# A nanobody against a DUF7668 domain-containing protein

The nanobody covers a surface made mostly of loops, with some helix and strand, where charged side chains lie among hydrophobic ones. This target is a DUF7668 domain-containing protein from the unclassified Microgenomates group.

Target sequence: MLIALDQTVAEKIESAIRSIENELVNENYEKVVALTKDSRLTAKDVETALKNYSGKVTVAPGRVFDILEAIEISNFNPKAWAIDYDLWIDGKRSDLTLSLTVSFVGDETISSINNLHIL

Starting nanobody: QVQLVESGGGSAQPGGSLRLSCAVSGSIFGIYAAGWFRQAPGKQRELVARIYSRGGRTNYADSVKGRFTISRDNGWNTVYLQSNSLKPEDSAVYYCNVEALISPGTLADDYWGQGTQVTVSS

Structure prediction before any mutation:
């Protein structure tokens, strides 16, 4: 059974992911990290992971969000969700996965990059 | 390498049923999704149904919801489309598709069968 999110929460998570994805598409690795808080990776770490994989990040089709799982993290305040988002490279799904934590403080969406690796 | 072979097509009367099968073989590391697409003469290929490996979710074209059911065996060796309450508008060549990864560290790709004709009489 898939965990169903409130529509507003789901839309905010998708928007956060798309913002990071767009900067990855544009190879703006400093901006990728700047969009996040307390991320475990530096801009150089992100660049290295992508260079090691070969190819260029492209925008994933919208249907990927129809099946995206967001797993609530126990005992986290404010409430947070763990997400594994497969990057698309050269128009195809890859196994290079962006692992994120997303939380909300008031109206603010806070994203943190946990890892970028072959999963 | 990866091969997809469709079967179960043919002729049906309106209101009838057909069960399409797609045999999946070859070296596959992992499957992300399988699906059925169709193409009528002079039209673009369109998604009919898709089933995902994560969570077992399904997606259907609006035109087939409630009439068609996509399924697969546990090993993804066969993907099925149970097509009930058939209409003349369902007449098309039906193609099986899988989105699959051949080996870790490579891109997934779409693999296609050769198609099977479904003809529903007017």
């Amino acid at each position: 059974m898939l965990i169903a999110l409130d529509q507003t929460v789901a839309e905010k998570i998708e928007s956060a992911i798309r913002s990071i994805e767009n900067e990855l598409v544009n190879e703006n690795y400093e901006k990728v990290v700047a969009l996040t808080k307390d991320s475990r990776l530096t801009a150089k770490d992100v660049e290295t992971a992508l260079k090691n994989y070969s190819g260029k990040v492209t925008v994933a089709p919208g249907r990927v969000f129809d099946i995206l799982e967001a797993i609530e993290i126990s005992n986290f305040n404010p409430k947070a969700w763990a997400i594994d988002y497969d990057l698309w490279i050269d128009g195809k799904r890859s196994d290079l996965t962006l692992s994120l934590t997303v939380s909300f403080v008031g109206d603010e969406t806070i994203s943190s990059i946990n890892n970028l690796h072959i999963l | 390498q990866v091969q997809l072979v469709e079967s179960g097509g043919g002729s049906a009367q309106p209101g009838g049923s057909l069960r399409l099968s797609c045999a999946v073989s070859g070296s596959i590391f992992g499957i992300y999704a399988a699906g059925w697409f169709r193409q009528a003469p002079g039209k673009q290929r369109e998604l009919v149904a898709r089933i995902y490996s994560r969570g077992g979710r399904t997606n259907y074209a609006d035109s087939v919801k409630g009439r068609f059911t996509i399924s697969r065996d546990n090993g993804w060796n066969t993907v099925y489309l149970q097509s009930n309450s058939l209409k003349p508008e369902d007449s098309a060549v039906y193609y099986c598709n899988v989105e699959a990864l051949i080996s870790p560290g490579t891109l997934a790709d779409d693999y296609w069968g050769q198609g099977t004709q479904v003809t529903v009489s007017s």

The structures and binding effects here are a model's presumably plausible estimates, not measurements. Numbering runs sequentially along each chain, with no antibody scheme, and residues are the nanobody's unless assigned to the target. Each variant is built on and compared with the working design, the best so far.

## The charged patch

What follows from Y32F+R54T+E99L+L107M? Tyr32 rests against target Arg93, Arg54 and Glu99 form salt bridges with target Asp86 and Arg93 respectively, and Leu107 nestles against target Ile89, Lys92 and Ser94.

Prediction: Binding is reduced, and no reliable pose emerges. Removing two salt bridges may be responsible, though the mutations cannot be judged separately.

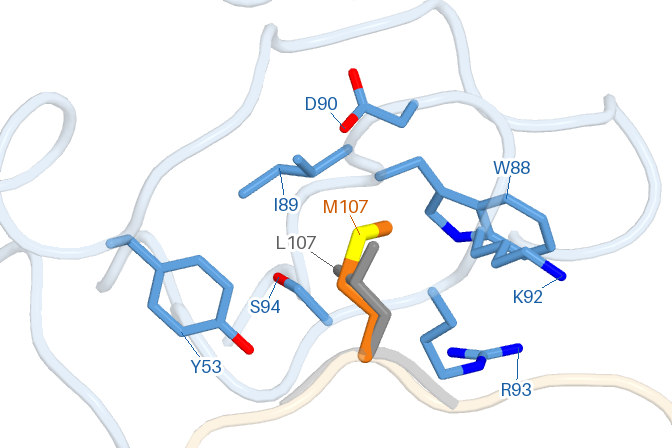
L107M is overlaid on the earlier pose (old side chain gray, new orange), with target residues including Ile89, Lys92 and Ser94 in blue. These views use one predicted model apiece and draw its polar contacts as dashes; a bond that most other predictions lack is treated as absent in the text.

What does F29R+L101N do? Phe29 in CDR1 has no steady partner, while Leu101 in CDR3 lies against target Asp95.

Prediction: Affinity rises sharply, and this becomes the working design. Arg29 hydrogen-bonds to the backbone of target Leu119, and Asn101 to target Asp95. Hydrogen-bond donors probably suit these polar groups better than hydrophobic side chains do.

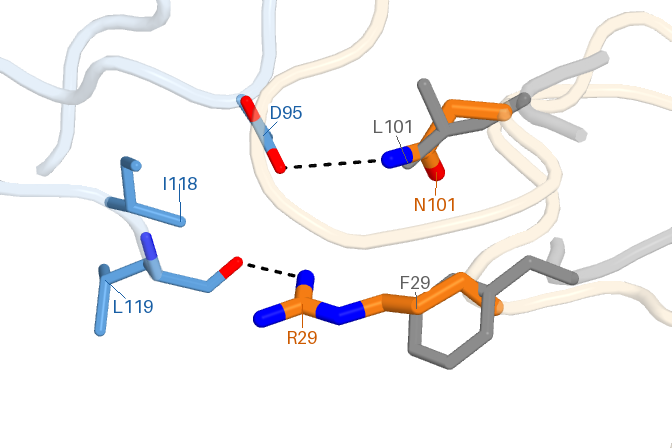
F29R+L101N is shown with target Asp95, Ile118 and Leu119.

## CDR2 and the neighboring loops

How does R57T+T106G fare? Arg57 in CDR2 lies across target Met1, Ile3 and Ile67, and the backbone of Thr106 in CDR3 hydrogen-bonds to target Tyr53.

Prediction: The complex is strongly destabilized, with no dependable placement. Threonine may be too short to cover the hydrophobic patch, or glycine may loosen CDR3.

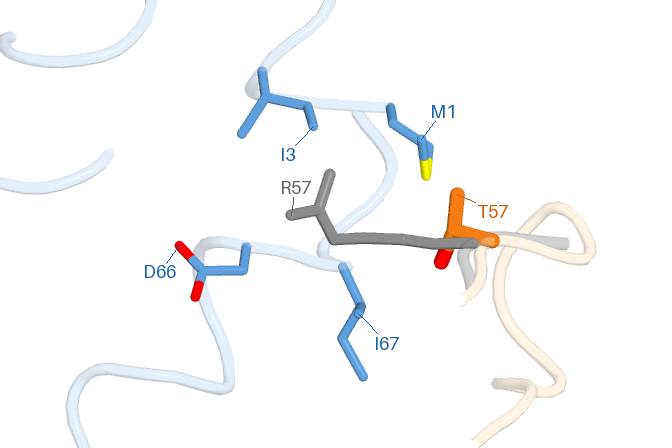
R57T is overlaid on the earlier pose near target Met1, Ile3 and Ile67.

What about Y32R+R54Q? Tyr32 in CDR1 contacts target Arg93, while Arg54 in CDR2 pairs with target Asp86 and hydrogen-bonds to the backbone of target Asp84.

Prediction: Affinity is much lower, and the new contacts are uncertain. Arg32 could repel target Arg93, and neutral glutamine cannot keep the salt bridge.

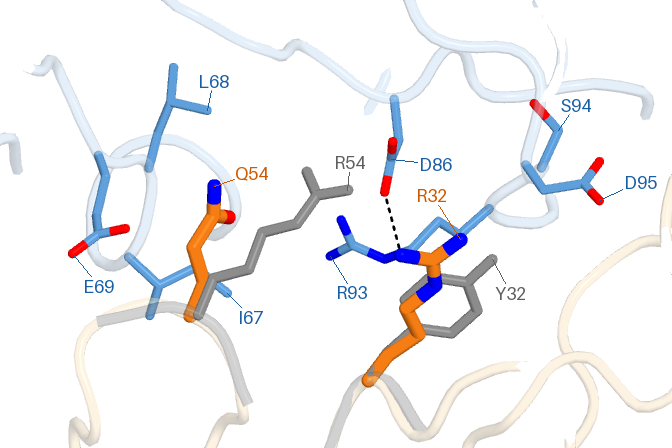
Y32R+R54Q appears with target Asp86 and Arg93.

How does G55S affect binding? Gly55 in CDR2 only grazes target Met1 and Glu69.

Prediction: Binding is diminished, although Ser55 settles against target Met1. That added contact does not explain the loss.

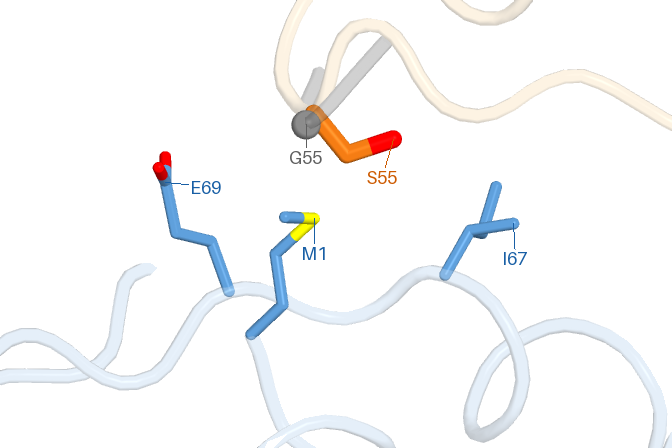
G55S is shown beside target Met1, Ile67 and Glu69.

## CDR1 and CDR3 along the target's loops

What comes of Y32I+S103D+A108S+D109V? Tyr32 and Ala108 lean on target Arg93, with which Ala108 also shares a backbone hydrogen bond. Ser103 brushes target Asp95, and Asp109 pairs with target Lys92.

Prediction: Affinity falls steeply, leaving no trustworthy pose. Possible causes include the lost aromatic ring, the lost salt bridge and a new negative charge near target Asp95.

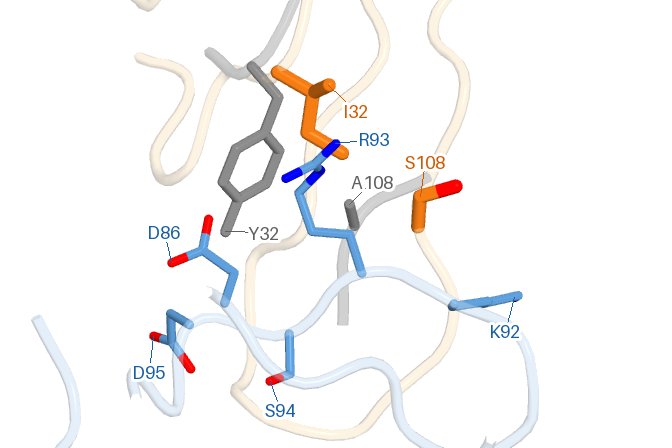
Y32I+A108S is overlaid on the earlier pose near target Lys92 and Arg93.

Where does Y52H+P104L lead? Tyr52 in CDR2 covers target Ile67, and Pro104 in CDR3 skims target Asp95 and Ile118.

Prediction: Binding is greatly reduced, and the nanobody's position is unresolved. Histidine may cover isoleucine less well, or CDR3 may depend on proline's rigidity.

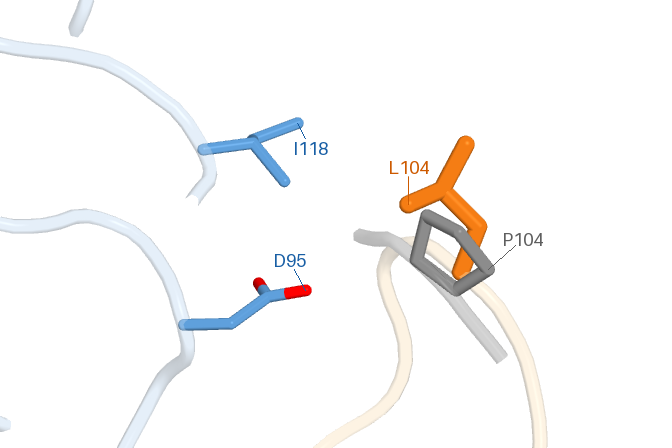
P104L is overlaid on the earlier pose beside target Asp95 and Ile118.

What happens with G30K? Gly30 in CDR1 makes no lasting contact with the target.

Prediction: The mutation boosts binding and joins the working design. Lys30 hydrogen-bonds to the backbone of target Leu119, while Asn101 loses its bond to target Asp95. Lysine's reach and charge plausibly suit this end of the target chain.

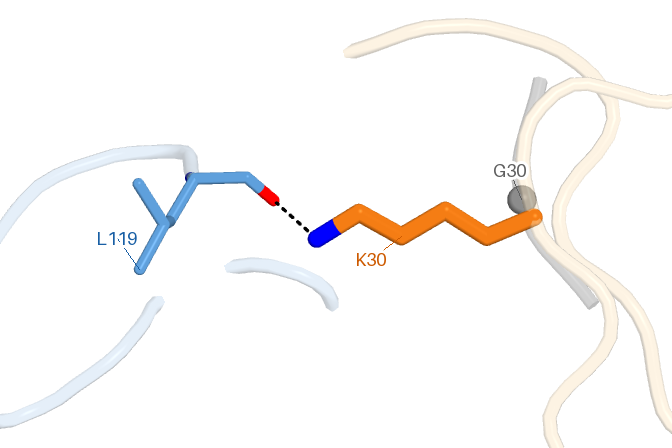
G30K appears with target Leu119.

How does Y32Q+R54K+N101K+T106M compare? Tyr32 meets target Arg93, Arg54 engages target Asp84 and Asp86, Asn101 now only grazes target Asp95, and the Thr106 backbone bonds to target Tyr53.

Prediction: Affinity is far lower, without a convincing pose. Losing the tyrosine's flat face against arginine may contribute, but so may the other mutations.

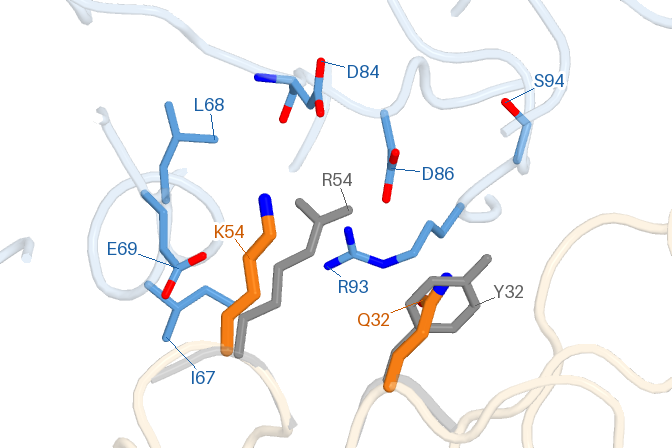
Y32Q+R54K is overlaid on the earlier pose near target Asp84, Asp86 and Arg93.

What is the effect of A108P? Ala108 in CDR3 sits against target Arg93, their backbones joined by a hydrogen bond.

Prediction: This single mutation severely destabilizes the complex, and no clear arrangement remains. Proline lacks an amide hydrogen and restricts the backbone, so it probably disrupts that pairing.

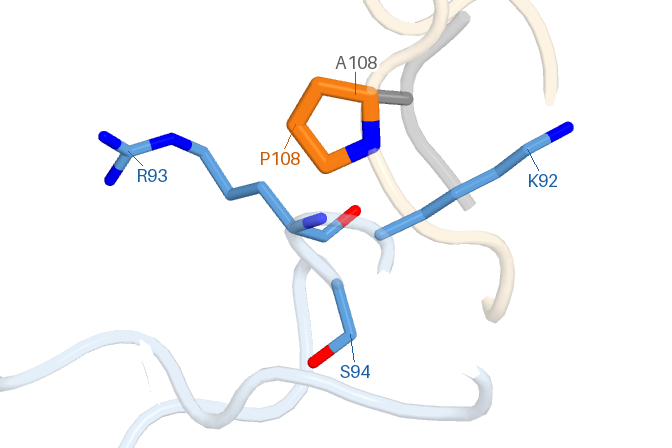
A108P is overlaid on the earlier pose beside target Lys92, Arg93 and Ser94.

## Polar contacts of CDR2 and CDR3

What does R54N+S103R change? Arg54 bonds to the backbone of target Asp84 and pairs with target Asp86, while Ser103 lightly touches target Asp95.

Prediction: Binding is essentially unchanged, and the working design stays. Asn54 bonds to the backbone of target Ile67 and contacts target Glu69, perhaps offsetting the lost salt bridge. Arg103 still only brushes target Asp95.

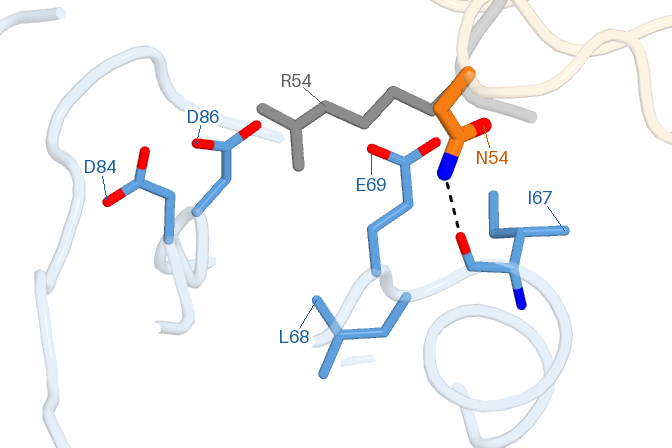
R54N is shown with target Ile67, Glu69, Asp84 and Asp86.

And T106I? Thr106 hydrogen-bonds through its backbone to target Tyr53.

Prediction: Affinity holds about level, and the mutation is not kept. Ile106 makes only glancing contact with target Tyr53 and Asp95, suggesting that the hydrogen bond is dispensable.

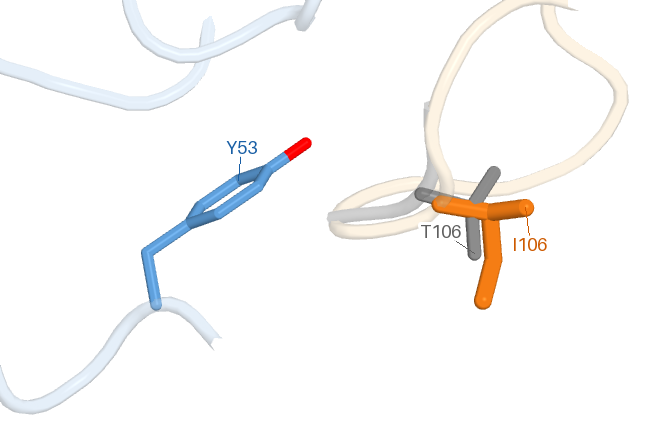
T106I appears beside target Tyr53.

## Around target Asp95 and Ile67

What results from R29W+R57W+N101G+G105R? Arg29 now forms a salt bridge with target Asp95, which Asn101 grazes and the Gly105 backbone hydrogen-bonds. Arg57 rests on target Ile67 and bonds to the backbone of target Asp66.

Prediction: Binding is heavily diminished, and contacts cannot be assigned. Disturbing three neighbors of target Asp95 may be costly, as may the bulky tryptophans.

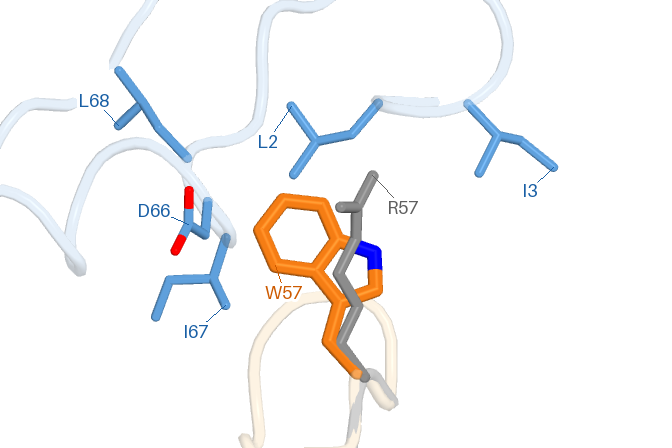
R57W is overlaid on the earlier pose near target Ile3, Asp66 and Ile67.

How does R29F+Y52S+R57F+T106I turn out? Arg29 pairs with target Asp95, Tyr52 and Arg57 touch target Ile67, and Arg57 and Thr106 hydrogen-bond to target Asp66 and Tyr53 respectively.

Prediction: Affinity falls a long way, with the pose left in doubt. Since T106I alone is neutral, the cause likely lies among the others, perhaps in small Ser52 uncovering target Ile67.

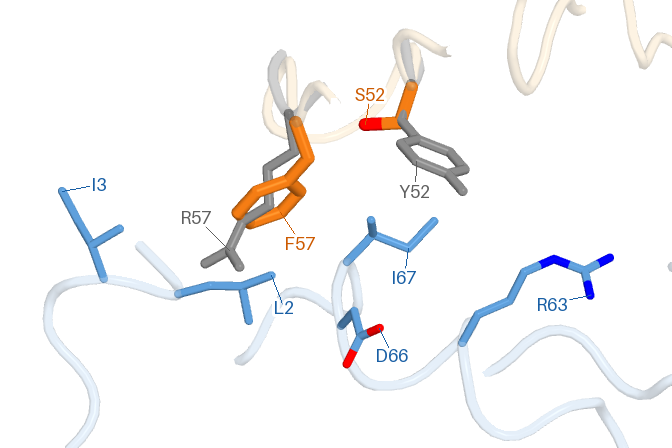
Y52S+R57F is overlaid on the earlier pose near target Arg63, Asp66 and Ile67.

What does N101R bring? Asn101 makes only faint contact with target Asp95.

Prediction: Binding is much reduced, even though Arg101 lies against target Asp95 and forms a salt bridge with it. Arg29 loses its own bridge there, and Lys30 and Arg54 lose their bonds to the target backbone. The longer side chain seems to displace more than it adds.

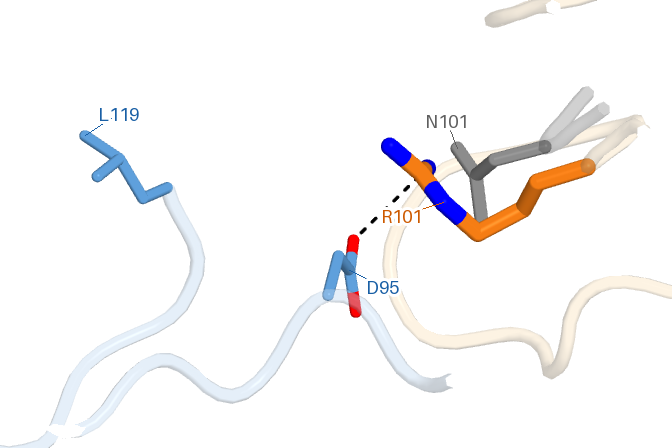
N101R is shown with target Asp95 and Leu119.

What follows from R29S+A33S+R57P+A108V? Arg29 pairs with target Asp95, Ala33 in CDR1 has no steady partner, Arg57 engages target Asp66 and Ile67, and Ala108 lies along target Arg93.

Prediction: Binding is improved, and all four mutations are kept. Neither serine holds a target contact, Pro57 rests on target Ile3, and Val108 preserves the packing and backbone bond with target Arg93. Asn101 regains its bond to target Asp95 and Leu107 reaches target Tyr53, while Glu99 loses its bridge to target Arg93. A closer hydrophobic fit may explain the gain, but no single mutation can be credited.

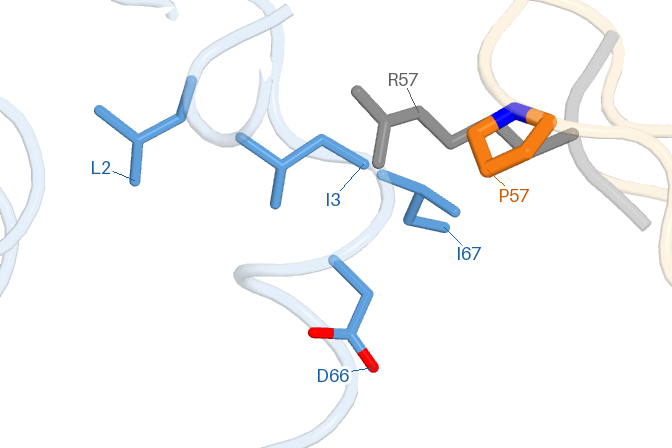
R57P appears with target Ile3, Asp66 and Ile67.

## The whole interface

The best design carries F29S+G30K+A33S+R57P+L101N+A108V relative to the start. Its predicted affinity is far higher, and its interface is modelled with confidence.

Final nanobody: QVQLVESGGGSAQPGGSLRLSCAVSGSISKIYSAGWFRQAPGKQRELVARIYSRGGPTNYADSVKGRFTISRDNGWNTVYLQSNSLKPEDSAVYYCNVEANISPGTLVDDYWGQGTQVTVSS

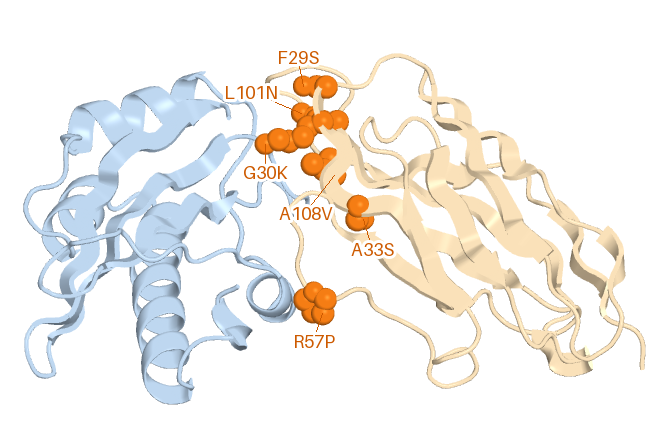
The final complex shows the target in pale blue and the nanobody in pale orange, with changed side chains as orange spheres.

The predictions favor a CDR3 that follows target residues Lys92 to Asp95. Asn101 and the Gly105 backbone hydrogen-bond to target Asp95, Leu107 supplies hydrophobic packing, alanine or valine at 108 allows backbone pairing, and Asp109 complements target Lys92. Elsewhere they favor Lys30 reaching target Leu119, and they accommodate Pro57 against target Ile3. The aromatic rings of Tyr32 and Tyr52, on target Arg93 and Ile67, look worth keeping, though neither is tested alone.

Salt bridges from positions 29, 54 and 99 appear expendable when other contacts compensate. The clearest things to avoid, on these predictions, are proline at 108, arginine at 101 and, less severely, serine at 55.